The starting design was an antibody Fv, a paired VH and VL, directed against a bacterial acyl carrier protein, the small protein that carries growing chains during fatty acid synthesis. How it sat on this target was uncertain, since it had no reliably predicted orientation. All structures and binding outcomes here were computed, and none was measured in an experiment.

Target sequence: MTNIEKYNNAFVEVFGVEIAVLDDGFSKDSVDAWDSVHQLNIIALLEESLDIMFDPEDIMEFTSYGKGREILKKYDVEL

Starting design: VH: QVQLVQSGAEVKKPGASVKVSCKAFGYSFILRLIHWVRQAPGQGLEWVGWIHPYDGDTNYAQKFQGRVTMTRDTSISTAYMELSRLRSDDTAVYYCARAFPLRGWLDIWGQGTMVTVSS VL: DIQMTQSPSSVSASVGDRVTIACRASESITNGVNWYQQRPGKAPQLLIYANTNLQSGVPSRFSGSGSGTDFTLTINSLQPEDFATYYCQQGDDGRLTFGGGTKLEIK

Predicted complex (target, then binder):
């Protein structure tokens, strides 16, 4: 799987949504199901599939699909 | 290497407390639950509870409610289980194990800590 | 809490045999059953998660099946290292319960 496929699949698995709803506005503020448990689950899946280890600050700031894509640039992950 | 390393064996008298530690290596400690499971000599596995290291949230088995306290120190990637008012039937090996927050299986286990409670 | 009844409590078998271990839940399970192997003096190790999925590094001679309340672990062509105790476990409501265990002994 490509990196963008791994990224999108993490959201699909955790939130049970279609890929088509995933955009930069898919966020803690706009998605009722997005709580700390779901956020941490996304990040744990990404660590495993992308073989990276997030800094604690990045874990806390990972509050949207768009923000997550920006954070991954820090880890040299091209999406 | 992903692993969980536990503190050494303890010998306690009835009425005392014990605190067992579980240090995580090779993964982001705050992202996974730490469960505690015990096993009395010659017996099966018994779930004690879990802690979510991110926020310290806990869920305890009914049998241990009021006697167990689970805590963590995220700066050293370590979870703790403290069991109070010990009795002889608390004699067991205590394991820590990790799980994804929304998954019900334990993929990595610590080596176990023998706790012996005798008068 | 959901109780897990495991049978048999022990089984004696030879290398090369096929063994089936049963696990029954007191009520229907939707998230599936997990299976662990425990060798003497060692911590349990995950074998199978969510009924049928082999954990990484687990040999294909292990398989799981079942749904609802009835679940099985099958070991095909037993090897010397397979003589251990096996546990089923459910975690449907975030609270875990284990079966009583099945000790697999060499005949």
């Amino acid at each position: 799987m490509t990196n963008i496929e791994k990224y999108n699949n993490a959201f699909v698995e955790v939130f049970g949504v279609e890929i088509a709803v995933l955009d930069d506005g898919f966020s803690k503020d706009s998605v009722d199901a997005w709580d700390s448990v779901h956020q941490l689950n996304i990040i744990a899946l990404l660590e495993e599939s992308l073989d990276i280890m997030f800094d604690p600050e990045d874990i806390m700031e990972f509050t949207s699909y768009g923000k997550g894509r920006e954070i991954l640039k820090k880890y040299d992950v091209e999406l | 290497q992903v692993q969980l390393v536990q503190s050494g064996a303890e010998v306690k008298k009835p009425g005392a407390s014990v605190k067992v530690s579980c240090k995580a290596f090779g993964y982001s400690f705050i992202l996974r639950l730490i469960h505690w499971v015990r096993q009395a000599p010659g017996q099966g596995l018994e779930w004690v509870g879990w802690i979510h290291p991110y926020d310290g949230d806990t869920n305890y088995a009914q049998k241990f409610q009021g006697r167990v306290t689970m805590t963590r120190d995220t700066s050293i990637s370590t979870a703790y289980m403290e069991l109070s008012r010990l009795r002889s039937d608390d004699t067991a090996v205590y394991y820590c194990a990790r799980a994804f927050p929304l998954r019900g299986w334990l993929d990595i286990w610590g080596q176990g800590t023998m706790v012996t409670v005798s008068s | 809490d959901i109780q897990m009844t495991q049978s048999p409590s022990s089984v004696s078998a030879s290398v090369g045999d096929r063994v089936t271990i049963a696990c029954r839940a007191s009520e229907s399970i939707t998230n599936g059953v997990n299976w662990y192997q425990q060798r003497p003096g060692k911590a349990p190790q995950l074998l199978i998660y969510a009924n049928t999925n082999l954990q990484s590094g687990v040999p294909s001679r292990f398989s799981g099946s079942g749904s609802g309340t009835d679940f099985t672990l099958t070991i095909n062509s037993l090897q010397p290292e397979d003589f251990a105790t096996y546990y089923c476990q459910q975690g449907d409501d975030g609270r875990l319960t284990f079966g009583g265990g099945t000790k697999l002994e060499i005949k």

Each variant was made from, and compared with, the best design up to that point, called the baseline. Residues are numbered sequentially along each chain, without an antibody numbering scheme. Binder residues carry their chain name, and those without one belong to the target.

## VH Y54Q

VH Y54Q, in CDR-H2, was predicted to be harmful, and the starting design remained the baseline. The mutation exchanged an aromatic ring for a flexible polar amide. Neither design could be placed reliably on the target, so no particular contact explained the loss.

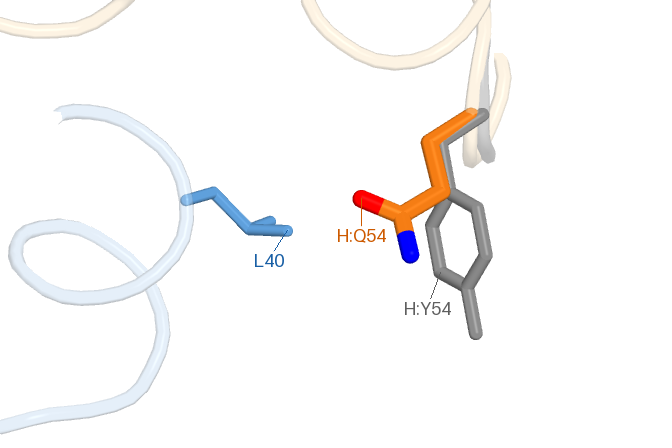
VH Y54Q near target L40, with the old binder laid onto the new pose and, as in all close-ups, the old side chain gray, the new one orange and target residues blue. Dashes in these pictures mark polar contacts in a single prediction; the text counts only contacts that most of the models share.

## VH Y54F

With VH Y54F, predicted binding was about the same, and tyrosine was kept. The orientation was still unresolved. Phenylalanine is tyrosine without its hydroxyl, so the contrast with glutamine suggested that the ring mattered more than the polar tip.

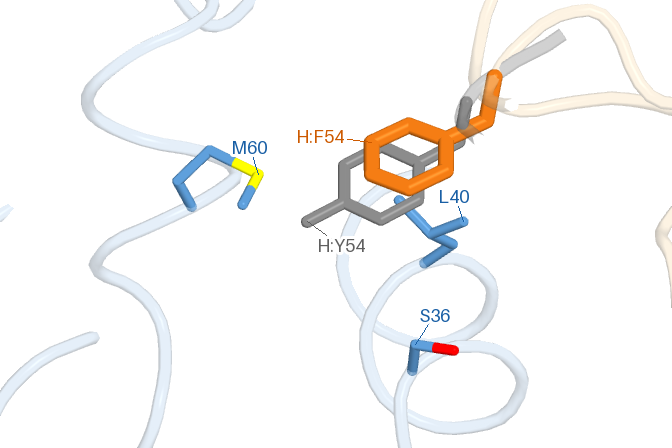
VH Y54F with target S36, L40 and M60.

## VH W105E

VH W105E, in CDR-H3, greatly improved the modelled interface and became the baseline. The Fv now took a defined position against a largely helical surface, yet the glutamate itself made no lasting contact with the target. The benefit was presumably indirect: removing the bulky indole may have let the loop settle differently.

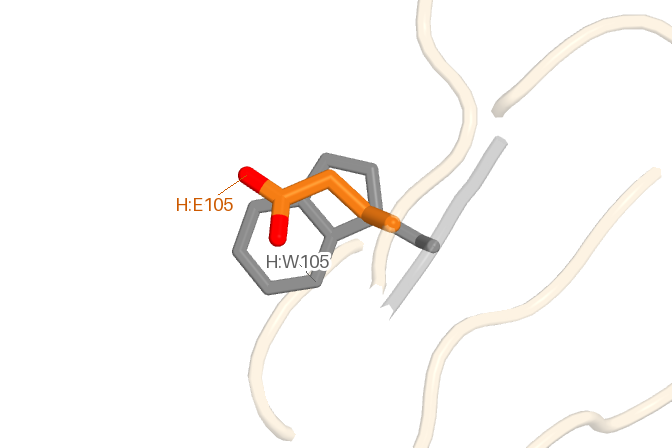
VH W105E, with no target residue near enough to draw.

## VH P101R

The CDR-H3 variant VH P101R was expected to be a far weaker binder and was set aside. Proline had rested against target N41, whereas with arginine the Fv lost its defined position. A compact ring that restrains the backbone probably suited this spot better than a long, charged chain.

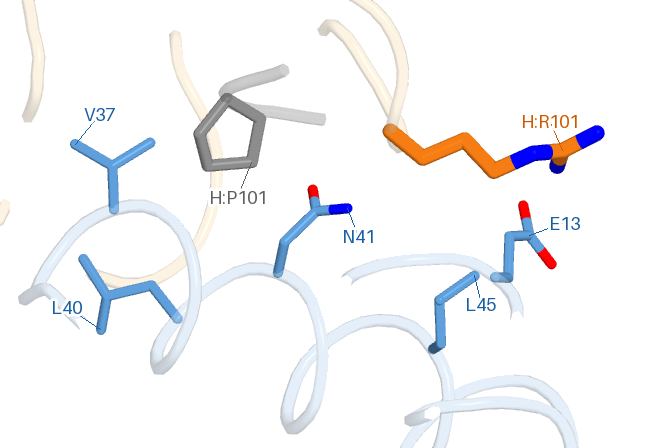
VH P101R laid onto the earlier design's pose, with target E13, V37, L40, N41 and L45.

## VH L31Y

The modelled interface deteriorated sharply with VH L31Y, in CDR-H1. Leucine had nestled among target L40, I43, A44, E47 and I59, a mostly nonpolar patch, and tyrosine left no dependable orientation. Its longer, flat ring and hydroxyl may have fitted poorly into a hollow that suited a branched aliphatic group.

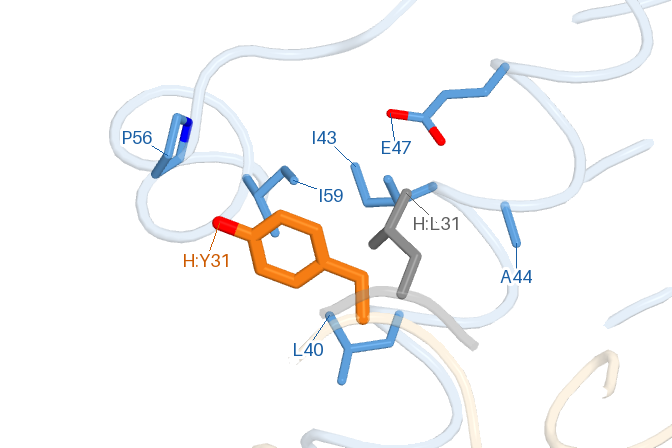
VH L31Y among target L40, I43, A44, E47, P56 and I59.

## VH Y54I

VH Y54I was predicted to be very harmful. In the baseline, the tyrosine lay against target S36, L40 and M60, but the isoleucine variant could not be placed with confidence. Hydrophobicity alone was apparently insufficient, perhaps because a short, beta-branched side chain could not cover the same surface as a ring.

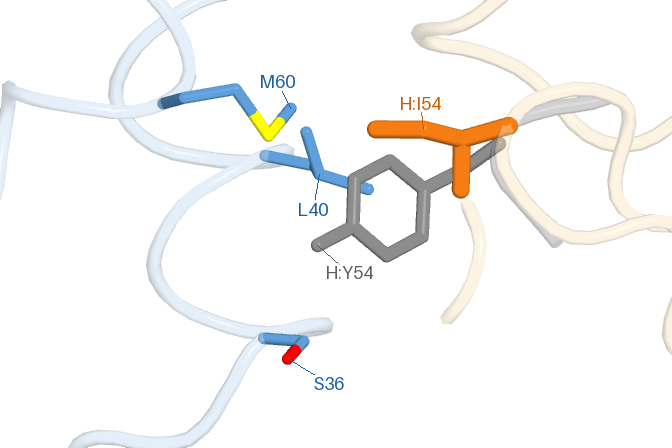
VH Y54I beside target S36, L40 and M60.

## VH L102D

VH L102D, in CDR-H3, gave a weaker predicted binder and was not retained. Leucine had fitted against target V37, H38 and N41, while aspartate only grazed V37. A salt bridge appeared between VH R98 and target E48, but it seemingly could not repay the lost packing and the cost of bringing a carboxylate near nonpolar surface.

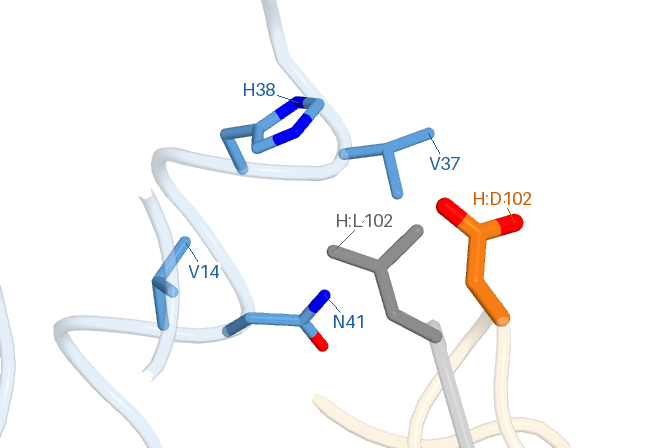
VH L102D with target V14, V37, H38 and N41.

## VH L31W

With VH L31W, the modelled interface deteriorated severely. The leucine's contacts with target L40, I43, A44, E47 and I59 again gave way to an uncertain orientation. Since both tyrosine and tryptophan fared badly, the likely limit at this site was size and shape, and leucine stayed.

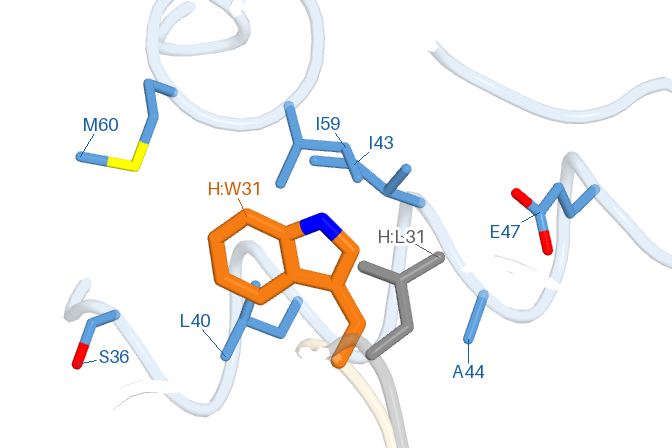
VH L31W laid onto the earlier design's pose, with target residues including L40, I43, A44, E47 and I59.

## VH F100R

VH F100R, in CDR-H3, was predicted to be harmful. Phenylalanine had covered target N41, A44 and L45, and arginine traded this for a salt bridge with E48. Nearby, VH P101 shifted from N41 to A44 and L45, VH R32 lost A44, and VH L102 lost V37. The new charge pair appeared to be worth less than the packing it disturbed.

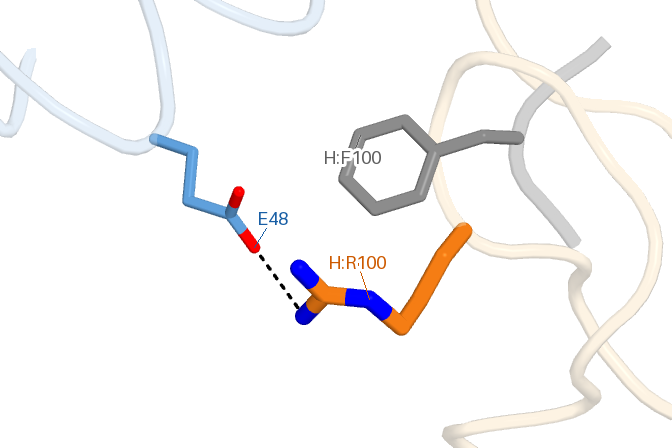
VH F100R and target E48, with the old binder laid onto the new pose.

## VH R32F

The CDR-H1 variant VH R32F was expected to be a far stronger binder, and the baseline became VH R32F/W105E. Both side chains lay against target A44, whose methyl group is a natural partner for a nonpolar ring. VH R98 gained a salt bridge with E48, and VH F100 also reached that residue, although VH S28 lost a hydrogen bond to the backbone of target F54. The gain may have come as much from these neighbours as from the ring itself.

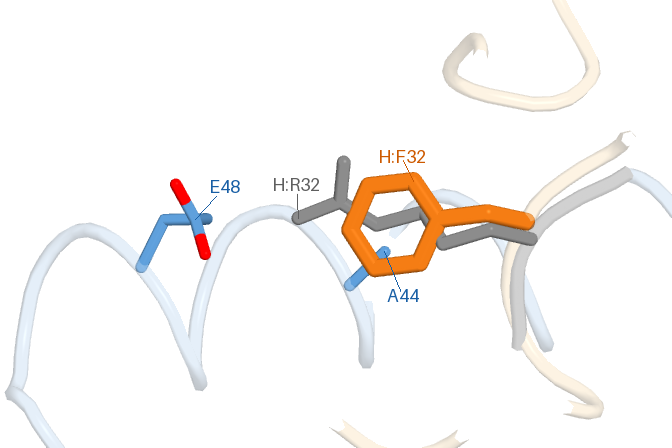
VH R32F beside target A44 and E48.

## VH Y54W

VH Y54W was predicted to be harmless but offered no clear gain, so the baseline stood. Tryptophan kept the contacts with target L40 and M60 and exchanged S36 for I59, while VH I30 lost its own contact with I59. These changes may have cancelled out. Among the residues tried here, the aromatic ones were tolerated and the others were not.

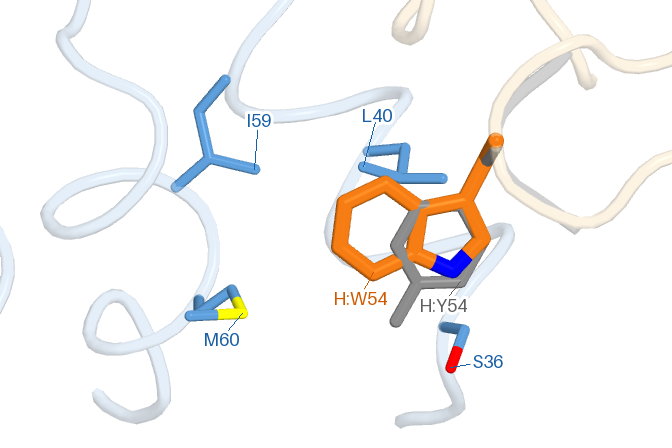
VH Y54W with target S36, L40, I59 and M60.

## VH S28M

VH S28M, in CDR-H1, caused a large deterioration of the modelled interface. Serine had formed a hydrogen bond to target E47, and with methionine no reliable arrangement emerged. Methionine has no hydroxyl to offer a carboxylate and needs more room, and either difference could have been responsible.

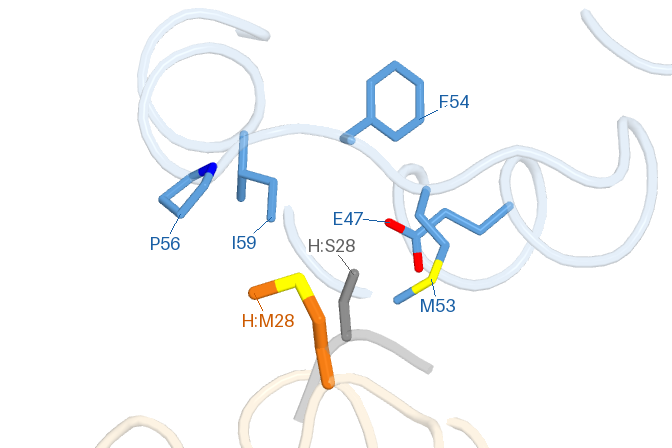
VH S28M near target E47, M53, F54, P56 and I59.

## VH P101V

Much weaker binding was predicted for VH P101V. Valine leaned on target V37 where proline had met N41, and the adjacent VH L102 lost its backbone hydrogen bond to N41. Together with the arginine result, this suggested that proline held the loop in a shape that even a small nonpolar substitute could not maintain.

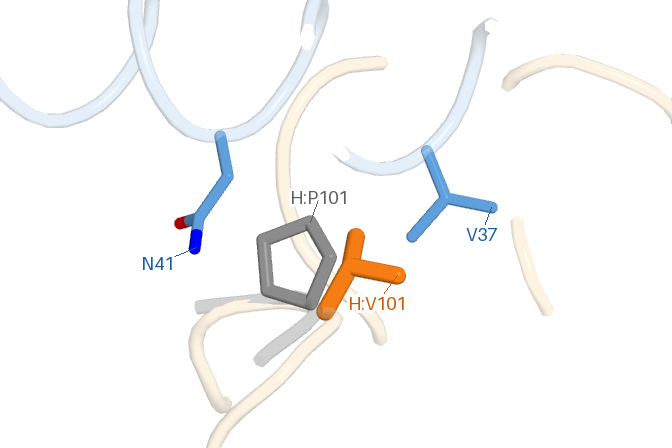
VH P101V with target V37 and N41.

## VH R98Y

VH R98Y, at the base of CDR-H3, was predicted to be highly harmful. It removed the arginine that paired with target E48, and the placement of the Fv became uncertain. A neutral ring cannot form that salt bridge, which probably helped to anchor the baseline on this acidic part of the helix.

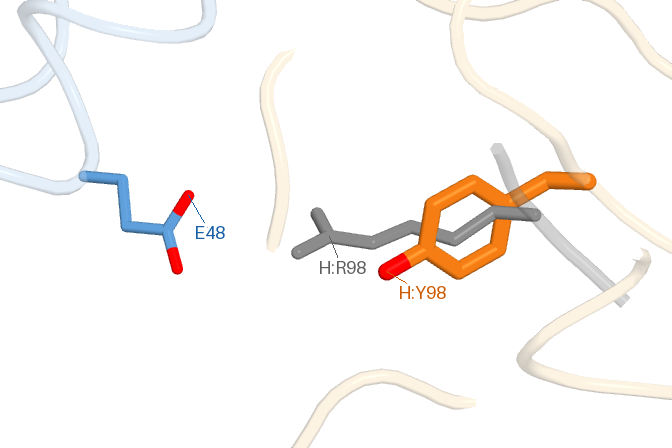
VH R98Y beside target E48.

## VH L102S

The modelled interface deteriorated greatly with VH L102S. Leucine had contacted target V37, H38 and N41, with its backbone hydrogen-bonded to N41. The variant sat in a different orientation, where serine touched I43 and hydrogen-bonded to E47. As with aspartate, a small polar group seemed unable to replace the leucine's nonpolar bulk.

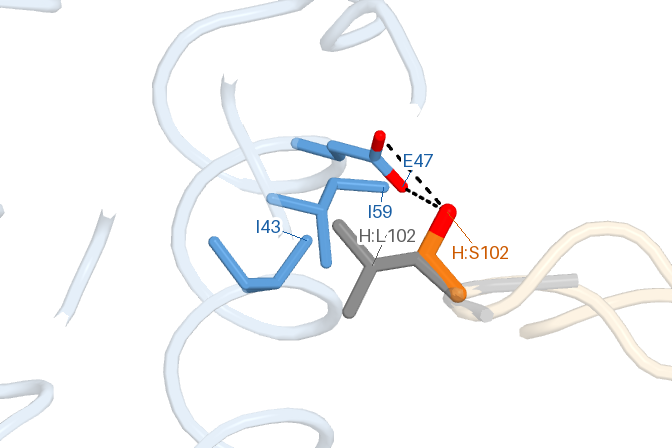
VH L102S with target I43, E47 and I59, the old binder laid onto the new pose.

## VH H52F

VH H52F, in CDR-H2, was expected to make a far weaker binder. Histidine had only brushed target L40, and phenylalanine made fuller contact with it, but the hydrogen bond from the VH L102 backbone to N41 disappeared. The larger rigid ring may have gained its local contact at the cost of displacing CDR-H3.

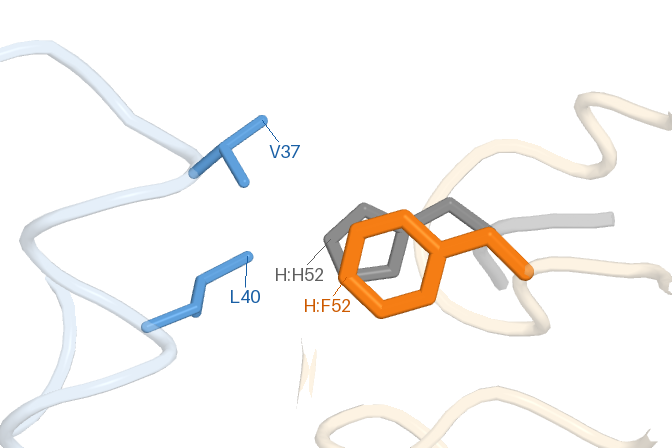
VH H52F near target V37 and L40.

## VH H52L

VH H52L was predicted to be helpful and was carried into the baseline. Leucine turned the histidine's glancing contact with target L40 into proper packing, and VH P101 now reached L40 as well. Unlike phenylalanine, it preserved the backbone hydrogen bond to N41, which suggested that a smaller aliphatic group filled the space without crowding the neighbouring loop.

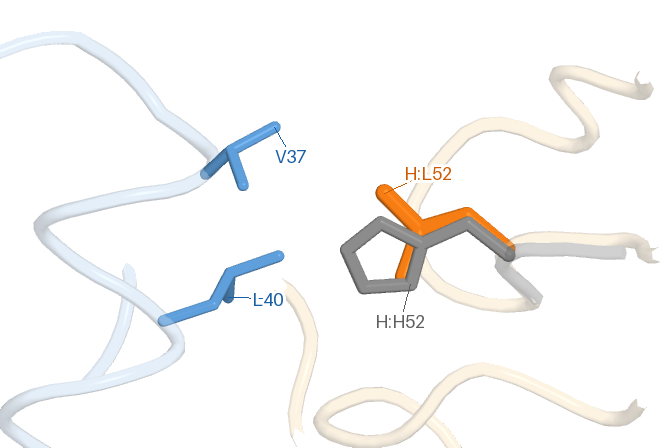
VH H52L near target V37 and L40.

## VH G104T

VH G104T, in CDR-H3, left predicted binding essentially unchanged and was not adopted. Neither glycine nor threonine touched the target consistently. Elsewhere, VH L102 gained contact with target V14, and VH D107 no longer lay close to the like charge of E48, but VH R103 lost its salt bridge with E13. Gains and losses plausibly balanced.

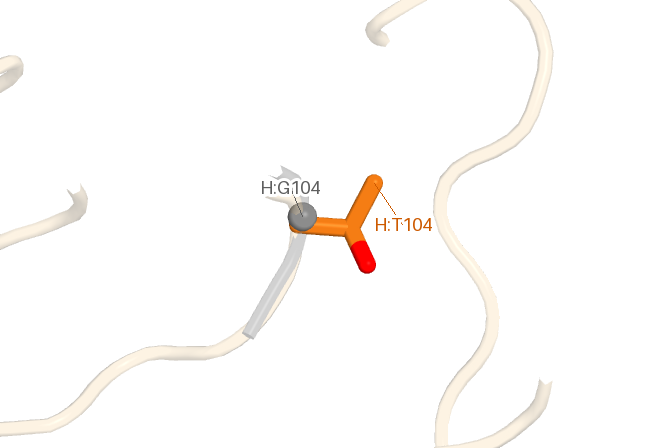
VH G104T, with no target residue near enough to draw.

## The final design and the target's preferences

The best design overall was VH R32F/H52L/W105E, with VL unchanged. It had a confidently modelled interface and was expected to be a far stronger binder than the starting design.

Final design: VH: QVQLVQSGAEVKKPGASVKVSCKAFGYSFILFLIHWVRQAPGQGLEWVGWILPYDGDTNYAQKFQGRVTMTRDTSISTAYMELSRLRSDDTAVYYCARAFPLRGELDIWGQGTMVTVSS VL: DIQMTQSPSSVSASVGDRVTIACRASESITNGVNWYQQRPGKAPQLLIYANTNLQSGVPSRFSGSGSGTDFTLTINSLQPEDFATYYCQQGDDGRLTFGGGTKLEIK

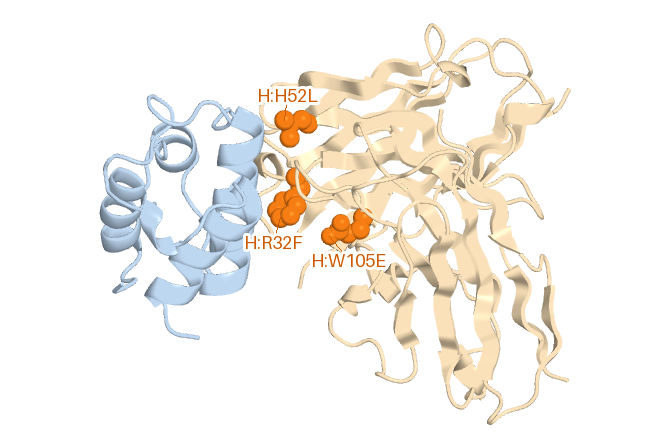
The whole final complex, with the target pale blue, the binder pale orange and the side chains that differ from the start as orange spheres.

The predictions favored a binder that covered the target's helical face from V37 to E48, together with I59 and M60, using closely fitted nonpolar side chains from VH. Leucine suited VH 31, in the patch around L40, I43 and A44, and also VH 52 against L40 and VH 102 against V37, H38 and N41. Phenylalanine suited VH 32 and VH 100, both over A44. VH 54 called for an aromatic ring against L40 and M60, and VH 101 for proline beside N41, while VH I30 added contact with I59.

Polar contacts complemented this packing: VH S28 with E47, VH R98 with E48, VH R103 with E13, and the VH L102 backbone with N41. At VH 105, glutamate was strongly preferred to tryptophan despite having no steady partner on the target.

The predictions disfavored large aromatic rings at VH 31 and VH 52, small polar residues at VH 102, and arginine at VH 32, VH 100 or VH 101, even though the target was acidic. They also argued against giving up the ring at VH 54, the proline at VH 101, or the partners of E47 and E48 at VH 28 and VH 98. A new contact tended to be favored only when the surrounding packing and the backbone hydrogen bond to N41 were left intact.